Designing a minibinder against an actinomycete cyclic nucleotide-binding domain

A proline sits at the start of a short helix in our target, a cyclic nucleotide-binding domain-containing protein from Actinomycetes. Leucines and alanines follow it along the helix, and with neighboring strands they form a largely nonpolar patch bordered by charged residues. The starting design is a helical minibinder of 86 residues.

Target sequence: MSEFAHLASLSPAELAALARTGREVSFRTGERVITEGRPAQRCWLIRRGRVRLDVHVPGRCDVVVQTLGHGDLLGWSWLVPPYRWHFGAVADEPVHAIEFDTAALSELADEDPSFGRALTLMLFQALLERLQATRARLLDLYRNPAGGGVEYPCHGGAGQVPR

Starting design: DPLEEFYRSAKFMFFKFAIRFERKPPTPETKRIFREFYRKFNELMKKFEEELEEDEDLDEEELVERYMEKLEELFDEDMEQLERAR

Here is the predicted structure of the unmutated complex.
Amino acid sequence: MSEFAHLASLSPAELAALARTGREVSFRTGERVITEGRPAQRCWLIRRGRVRLDVHVPGRCDVVVQTLGHGDLLGWSWLVPPYRWHFGAVADEPVHAIEFDTAALSELADEDPSFGRALTLMLFQALLERLQATRARLLDLYRNPAGGGVEYPCHGGAGQVPR
Amino acid sequence: DPLEEFYRSAKFMFFKFAIRFERKPPTPETKRIFREFYRKFNELMKKFEEELEEDEDLDEEELVERYMEKLEELFDEDMEQLERAR
Repeated sequence: MSEFAHLASLSPAELAALARTGREVSFRTGERVITEGRPAQRCWLIRRGRVRLDVHVPGRCDVVVQTLGHGDLLGWSWLVPPYRWHFGAVADEPVHAIEFDTAALSELADEDPSFGRALTLMLFQALLERLQATRARLLDLYRNPAGGGVEYPCHGGAGQVPR
Repeated sequence: DPLEEFYRSAKFMFFKFAIRFERKPPTPETKRIFREFYRKFNELMKKFEEELEEDEDLDEEELVERYMEKLEELFDEDMEQLERAR
């Protein structure tokens, strides 16, 4: 993933507006940042550290499905119904991020539709990139059934995270 | 692509400055510093684009390297001013 590629679509004025809704935060190793299904009231830009996304699998655990790091966006679900987080997230090491208030972002988008459009396109691009990575992993599984059996770790467990 | 990387890096540099400016309530001095950074940043980006358009045989990597250096110098200098004003 290119460093902060998602911000490139915003103008300096839009970046300044986005910055007004943000504040610096930190998370300790092992701290849960997002609980799957909770209201998506915040989103983040990761400045340093790794965050692992998880999904609860009944009868198993919170399975790690993706790793996010420097420059990645976290918590984008606030734009679409039902406005809840689709994944959980746990800090895999000390994390420094910029946290944004989604209500403030929504107000900015309402007041400035051009900003709203730019923000939505930025988030759509991030989603598309994650979808492409998931599709590539799925296709690799079809080609290599035995060798493509990468086990998804649970949080707190050792293992590999698929690309 | 050197141009894509340049715009991405420049935008992130601007965003880092804006985040630091918003970290504490603004004062007249910090507002002045941010306005000057904003103006100088846009002026450098405009000059970059003018040079890019003027020369069809331009070495894009060399141009990017020169303007990244200019942007880094601007950032470092104005960030020092911002931090001292806090």

Nothing here is measured in a laboratory: structures and outcomes alike are computed predictions.

At the outset, the binder's first helix lies across the patch, presenting R8, K11, F12, F14, F15, I19 and E22. Its second helix adds F34 against target A16, and Y38 and F41 against the proline, target P12. Each trial mutates the best design so far, called the incumbent, and is compared with it. Mutations always refer to the binder.

Trial 1 is F15L/Y38R, and the variant is expected to fall far short of the incumbent in binding the target. Binder F15 had rested among target L7, L15, L18, A19 and F100, while binder Y38 covered target P12. The variant has no reliable pose, so we cannot read its new contacts. It shrinks one nonpolar side chain and replaces another ring with a charge, and either change, or the pair, could be responsible.

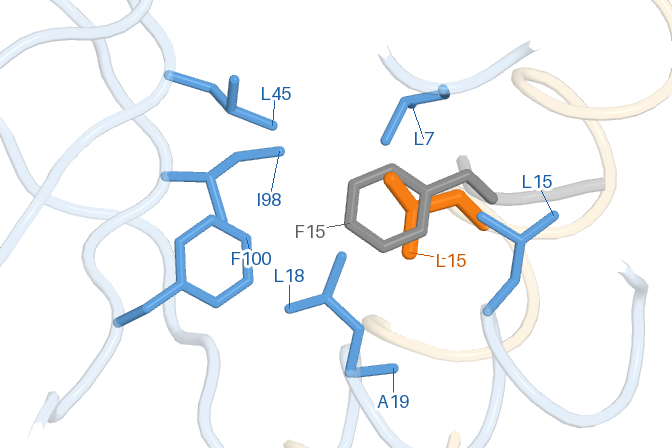
F15L beside target L7, L15, L18, A19 and F100, with the old side chain gray, the new one orange and target residues blue. Only one of the repeated predictions is pictured each time, with dashes for its possible hydrogen bonds; the discussion ignores those that don't recur across predictions.

Trial 2 is R8Y/A18M/E22T, and in silico, affinity declines sharply. Binder R8 had hydrogen-bonded to the backbone of target E3 and leaned on A5. Binder A18 only grazed target A16 and A19, and binder E22 lay against target A19 and R20. With changes spread along the first helix and no dependable placement afterward, we cannot single out a cause.

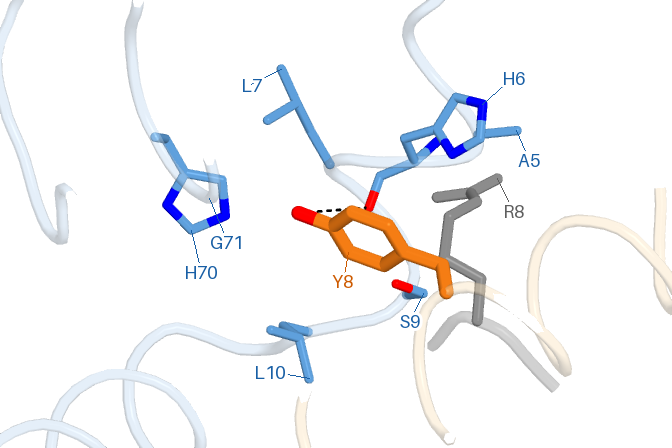
R8Y with nearby target residues, including A5, H6 and L7.

Trial 3 brings F37Y, which is predicted to help binding. Position 37 is on the binder's second helix, and neither ring makes a lasting contact with the target, so the contacts do not explain the gain. The added hydroxyl might affect how the binder's own helices settle, but that is a guess. F37Y is carried forward.

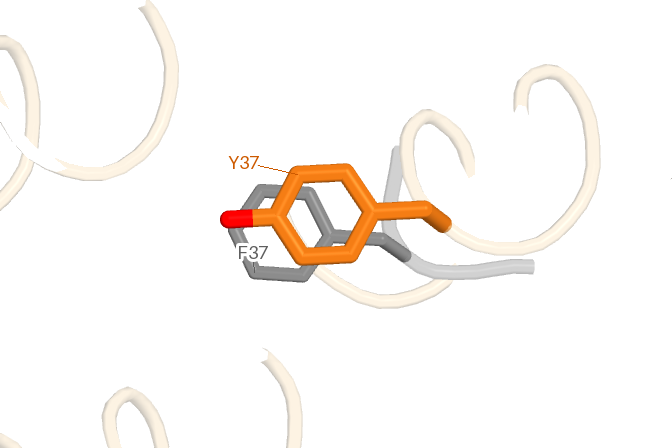
F37Y, with no target residue near enough to draw.

In trial 4, given D1S, the variant is expected to bind about as well as the incumbent. The binder's first residue stays clear of the target as either aspartate or serine, so removing its negative charge plausibly matters little. The incumbent stays.

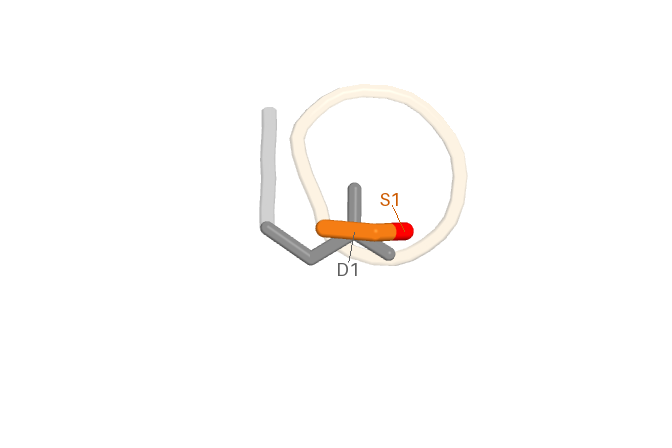
D1S, with no target residue in drawing range.

Trial 5 is K16L, and computed affinity improves. Binder K16 had only brushed target R47, an awkward neighbor for another positive charge. Leucine settles against that arginine, whose long side chain offers some nonpolar surface. Nearby, binder R20 gains a salt bridge with target E24, though it also comes close to the like charge of R47, and binder F41 loses its contact with target P12. Removing the lysine's charge probably lets this end of the helix sit closer. K16L joins the incumbent.

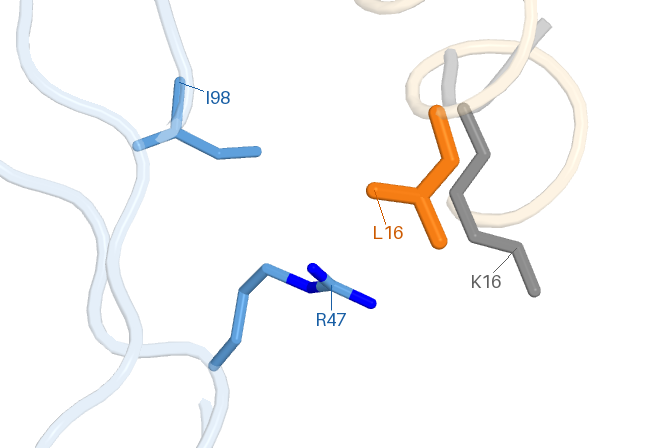
K16L next to target R47 and I98.

Trial 6 brings R8L/F14L/F34K, which is predicted to hurt binding badly. In the incumbent, binder R8 lies on target F4 and A5, binder F14 on target P12 and L15, and binder F34 on target A16. The variant cannot be placed with confidence. Losing two aromatic rings from the target's helix is a plausible cause, but the change at position 8 may contribute too.

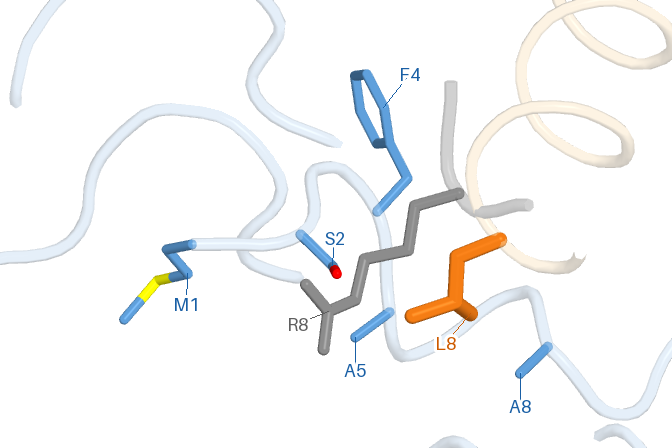
R8L near target F4, A5 and A8.

In trial 7, given K11P/F34W, the variant is expected to bind far more weakly than the incumbent. Binder K11 had hydrogen-bonded to the backbone of target A8 and L10 while lying against A8 and L15. Proline keeps only a nonpolar contact with target A8, whereas binder W34 still meets target A16, as the phenylalanine did. Suspicion therefore falls on K11P, although it is not tested alone. Proline cannot donate those hydrogen bonds, and it tends to kink a helix.

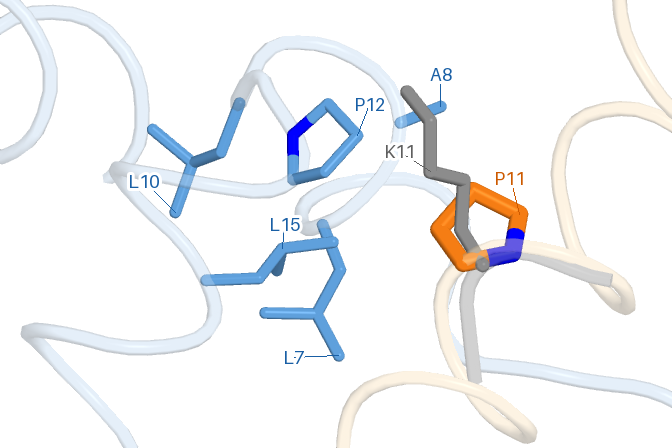
K11P beside target A8, L10 and L15.

Trial 8 is R20Y, and in silico, affinity declines. Binder R20 had formed a salt bridge with target E24. Tyrosine hardly reaches that glutamate, and binder I19 loses its contact with it as well. The mutation does remove a positive charge near target R47, but the salt bridge appears to be worth more than that relief. The arginine stays.

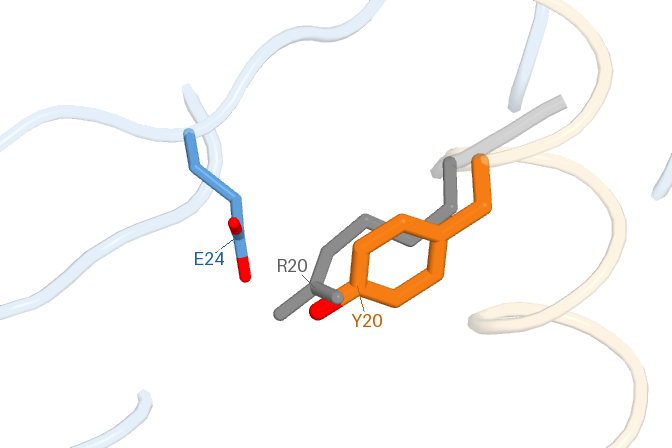
R20Y beside target E24.

Trial 9 brings E4N/F15W/E22L, which is predicted to do heavy damage to binding. Binder E4 had no stable contact, binder F15 filled the nonpolar hollow between the target's helix and its I98 and F100, and binder E22 met target A19 and R20. No trustworthy pose emerges. Tryptophan may be too bulky for the hollow, but the loss of the glutamate at 22 is an equally available explanation.

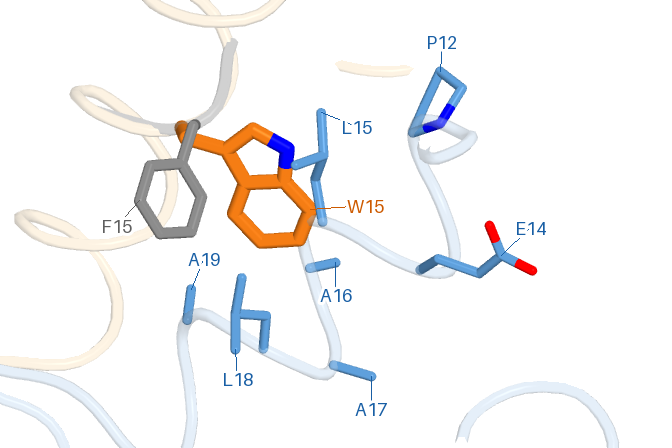
F15W near target L15, L18 and A19, with the variant laid onto the earlier design's pose.

In trial 10, given E22A alone, the variant is expected to fall far below the incumbent in binding. Binder E22 had rested on target A19 and R20, and with alanine there the model finds no convincing arrangement. Glutamate offers both reach and a negative charge beside the target's arginine. No salt bridge is seen, so the role of charge is an inference, but threonine, leucine and alanine all lack that charge. Losing E22 could be enough to account for trials 2 and 9.

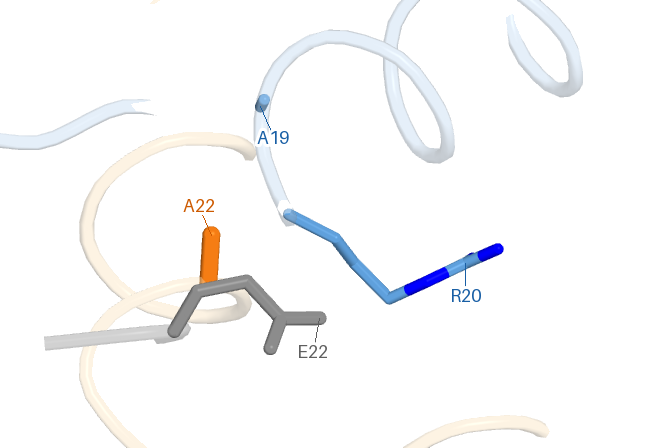
E22A beside target A19 and R20.

Trial 11 is D1S/R8N, and modelled affinity improves. Binder S1 remains away from the target. At position 8, arginine had lain on target F4 and A5, and asparagine now lies on target E3 and A5. Since D1S made no appreciable difference on an earlier incumbent, R8N is the likelier source of the gain. A short polar side chain may fit more comfortably against the target's N-terminal loop. Both mutations are carried forward.

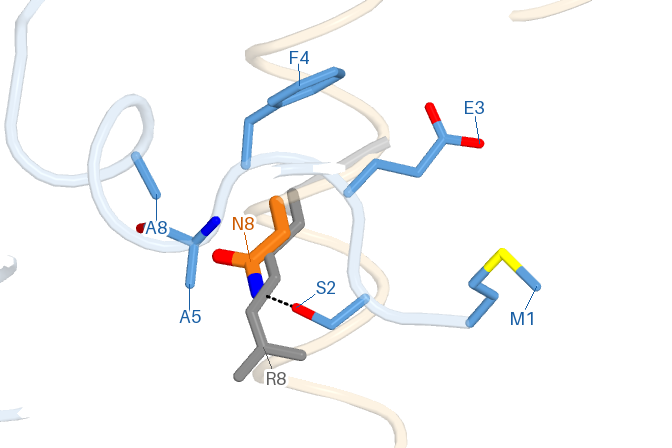
R8N against target E3, F4 and A5.

Trial 12 brings F14Y, which is predicted to weaken binding severely. Binder F14 had pressed against target P12 and L15, and the tyrosine variant has no reliable pose. The only difference is a hydroxyl, which probably lacks either room or a hydrogen-bonding partner in this nonpolar spot. Compare F37Y, where the same substitution away from the target is favorable: the surroundings decide what a mutation does.

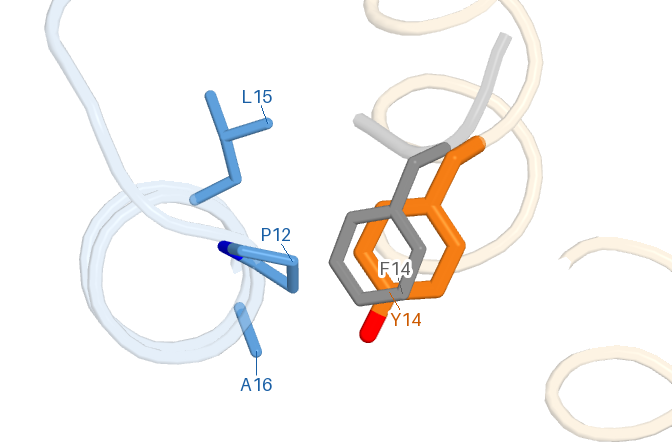
F14Y beside target P12, L15 and A16.

In trial 13, given E22A on the current incumbent, the variant is again expected to bind far more weakly. Binder E22 had still been resting on target A19 and R20, and its removal once more leaves the complex without a dependable pose. The gain from D1S/R8N at the other end of the helix evidently does not compensate.

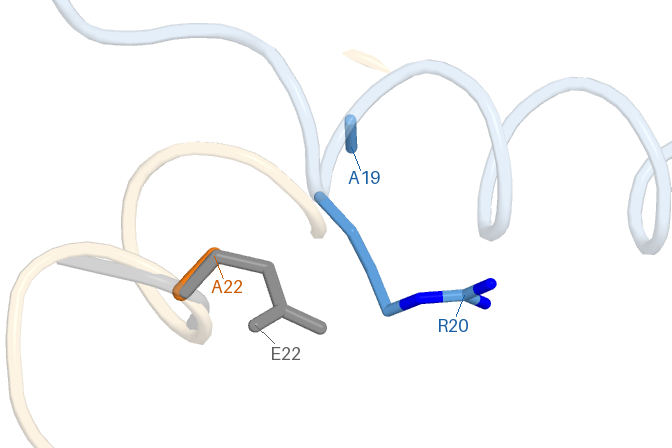
E22A near target A19 and R20, with the variant superimposed on the earlier design's pose.

Trial 14 is S9R/F15L/I19V, and in silico, affinity improves. Binder S9 had no steady contact, whereas arginine reaches target F4. Leucine at 15 gives up target F100 but keeps target L7, L15, L18, A19 and I98. Valine at 19 keeps target A19 and I98, and trades G22 and E24 for R23.

The neighbors adjust too. Binder N8 gains a hydrogen bond to the backbone of target A8, binder K11 shifts its packing from target A8 to L7, and binder F12 reaches target L45. Two smaller side chains may let the helix seat more snugly, though none of the three mutations can be credited alone. All are carried forward. F15L is evidently acceptable here, which casts suspicion on Y38R in trial 1, although the background differs.

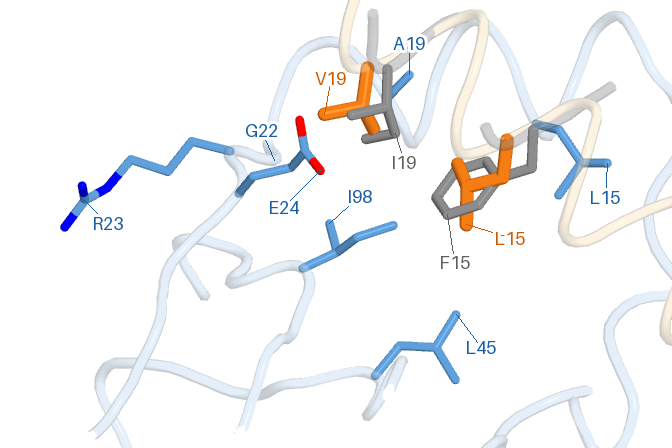
F15L and I19V among target L15, A19, R23 and I98.

Trial 15 brings N8F/L15F, which is predicted to hurt binding greatly. Binder N8 had hydrogen-bonded to the backbone of target L7 and A8, and binder L15 occupied the nonpolar hollow. The variant cannot be docked convincingly. Phenylalanine served at 15 in earlier incumbents, so N8F is the stronger suspect, as its ring cannot make those hydrogen bonds. Still, the readjusted helix may no longer accommodate F15.

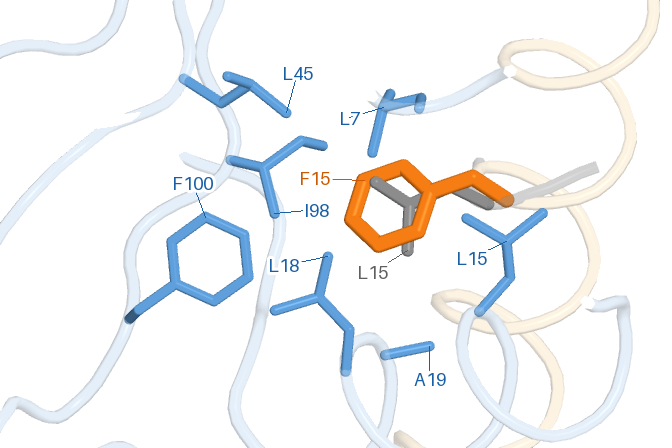
L15F among target L7, L15, L18, A19, I98 and F100.

In trial 16, given F12I/L16I/N42L, the variant is expected to fall well short of the incumbent in binding, by a large margin. Binder F12 had spanned target F4, L7, L45, R47 and I98, but isoleucine reaches only L7. At 16, isoleucine keeps target R47 and loses E24. Binder L42 does rest on target P12, which asparagine only skimmed. Elsewhere, binder N8 loses its hydrogen bond to target A8, and binder L15 parts from target L15. The loss of the broad ring at 12 is the most apparent explanation, though it is not isolated.

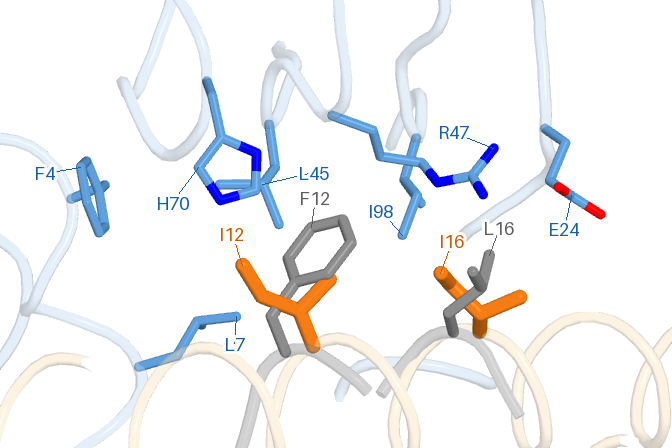
F12I and L16I near target F4, L7, E24, L45, R47 and I98.

Trial 17 is F14W/F41V, and computed affinity drops steeply. Tryptophan at 14 still meets target P12 and L15 but loses A16. Binder F41 had regained its contact with target P12, and valine fails to hold it. The hydrogen bond from binder N8 to target A8 disappears as well. One side chain beside the proline grows while another shrinks, and either could unsettle the fit.

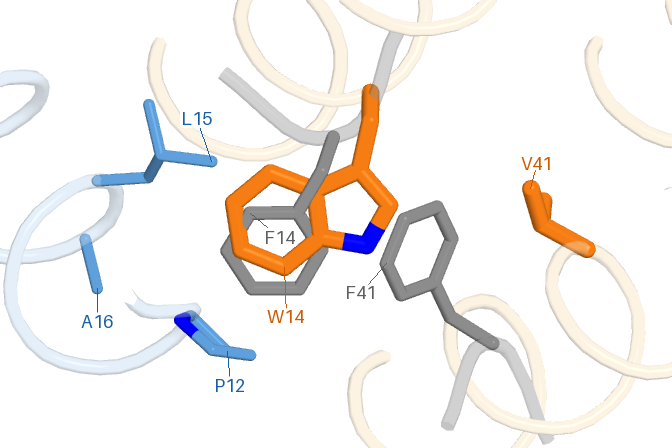
F14W and F41V around target P12, L15 and A16.

Trial 18 brings F12V/Y38S/F41P, which is predicted to be very damaging to binding. It removes the binder ring spanning target F4, L7, L45, R47 and I98, along with both second-helix rings on target P12, and no credible pose remains. Lost nonpolar surface and a proline within the binder's second helix are both plausible causes.

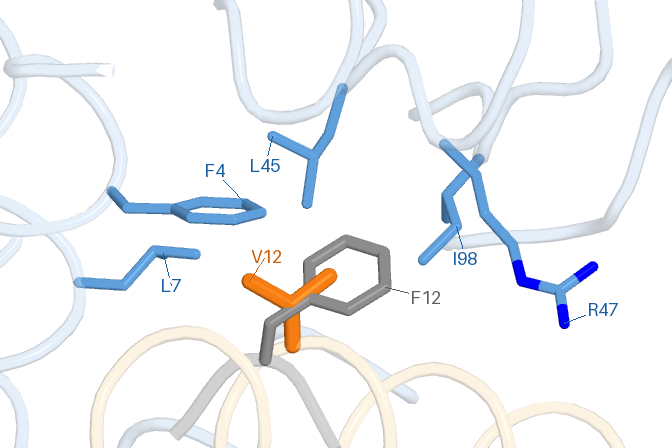
F12V near target F4, L7, L45, R47 and I98.

The best design overall is the incumbent from trial 14, which carries D1S/R8N/S9R/F15L/K16L/I19V/F37Y. It is predicted to bind far better than the starting design, and its interface is modelled with confidence.

Final design: SPLEEFYNRAKFMFLLFAVRFERKPPTPETKRIFREYYRKFNELMKKFEEELEEDEDLDEEELVERYMEKLEELFDEDMEQLERAR

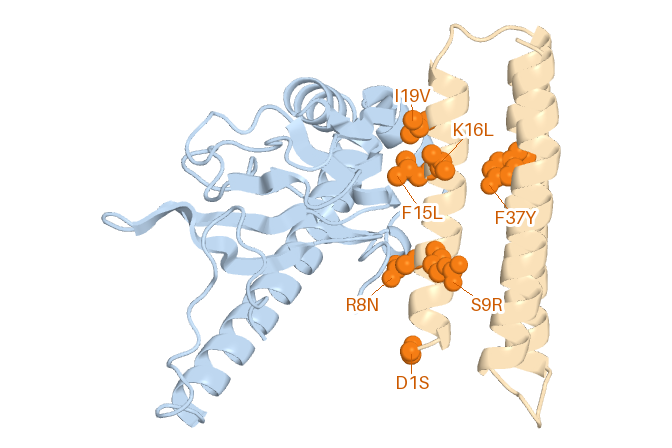
The final complex, with the target pale blue, the binder pale orange and the side chains that differ from the start as orange spheres.

For this target, the predictions favor a helix with a closely fitted nonpolar face. Binder position 12 suits a phenylalanine reaching from target F4 and L7 to L45 and I98. Position 14 wants phenylalanine against target P12 and L15, where even an added hydroxyl is costly. Leucine at 15 and valine at 19 work together with arginine at 9, so the largest side chain is not always needed. Aromatic rings at binder 38 and 41 complete the cover over target P12, though the evidence for them comes from combined mutations.

Around that core, the predictions favor specific polar partners. At one end, binder N8 and K11 hydrogen-bond to the target's backbone. At the other, binder R20 pairs with target E24, and binder E22 lies against target R20. Binder position 16, beside target R47, does better with leucine than lysine.

The changes the predictions most clearly discourage are removing the glutamate at 22, putting tyrosine at 14 and giving up the arginine at 20. With less certainty, they also argue against hydrophobic or aromatic side chains at 8, smaller ones at 12, tryptophan at 14 or 15, and proline within either helix.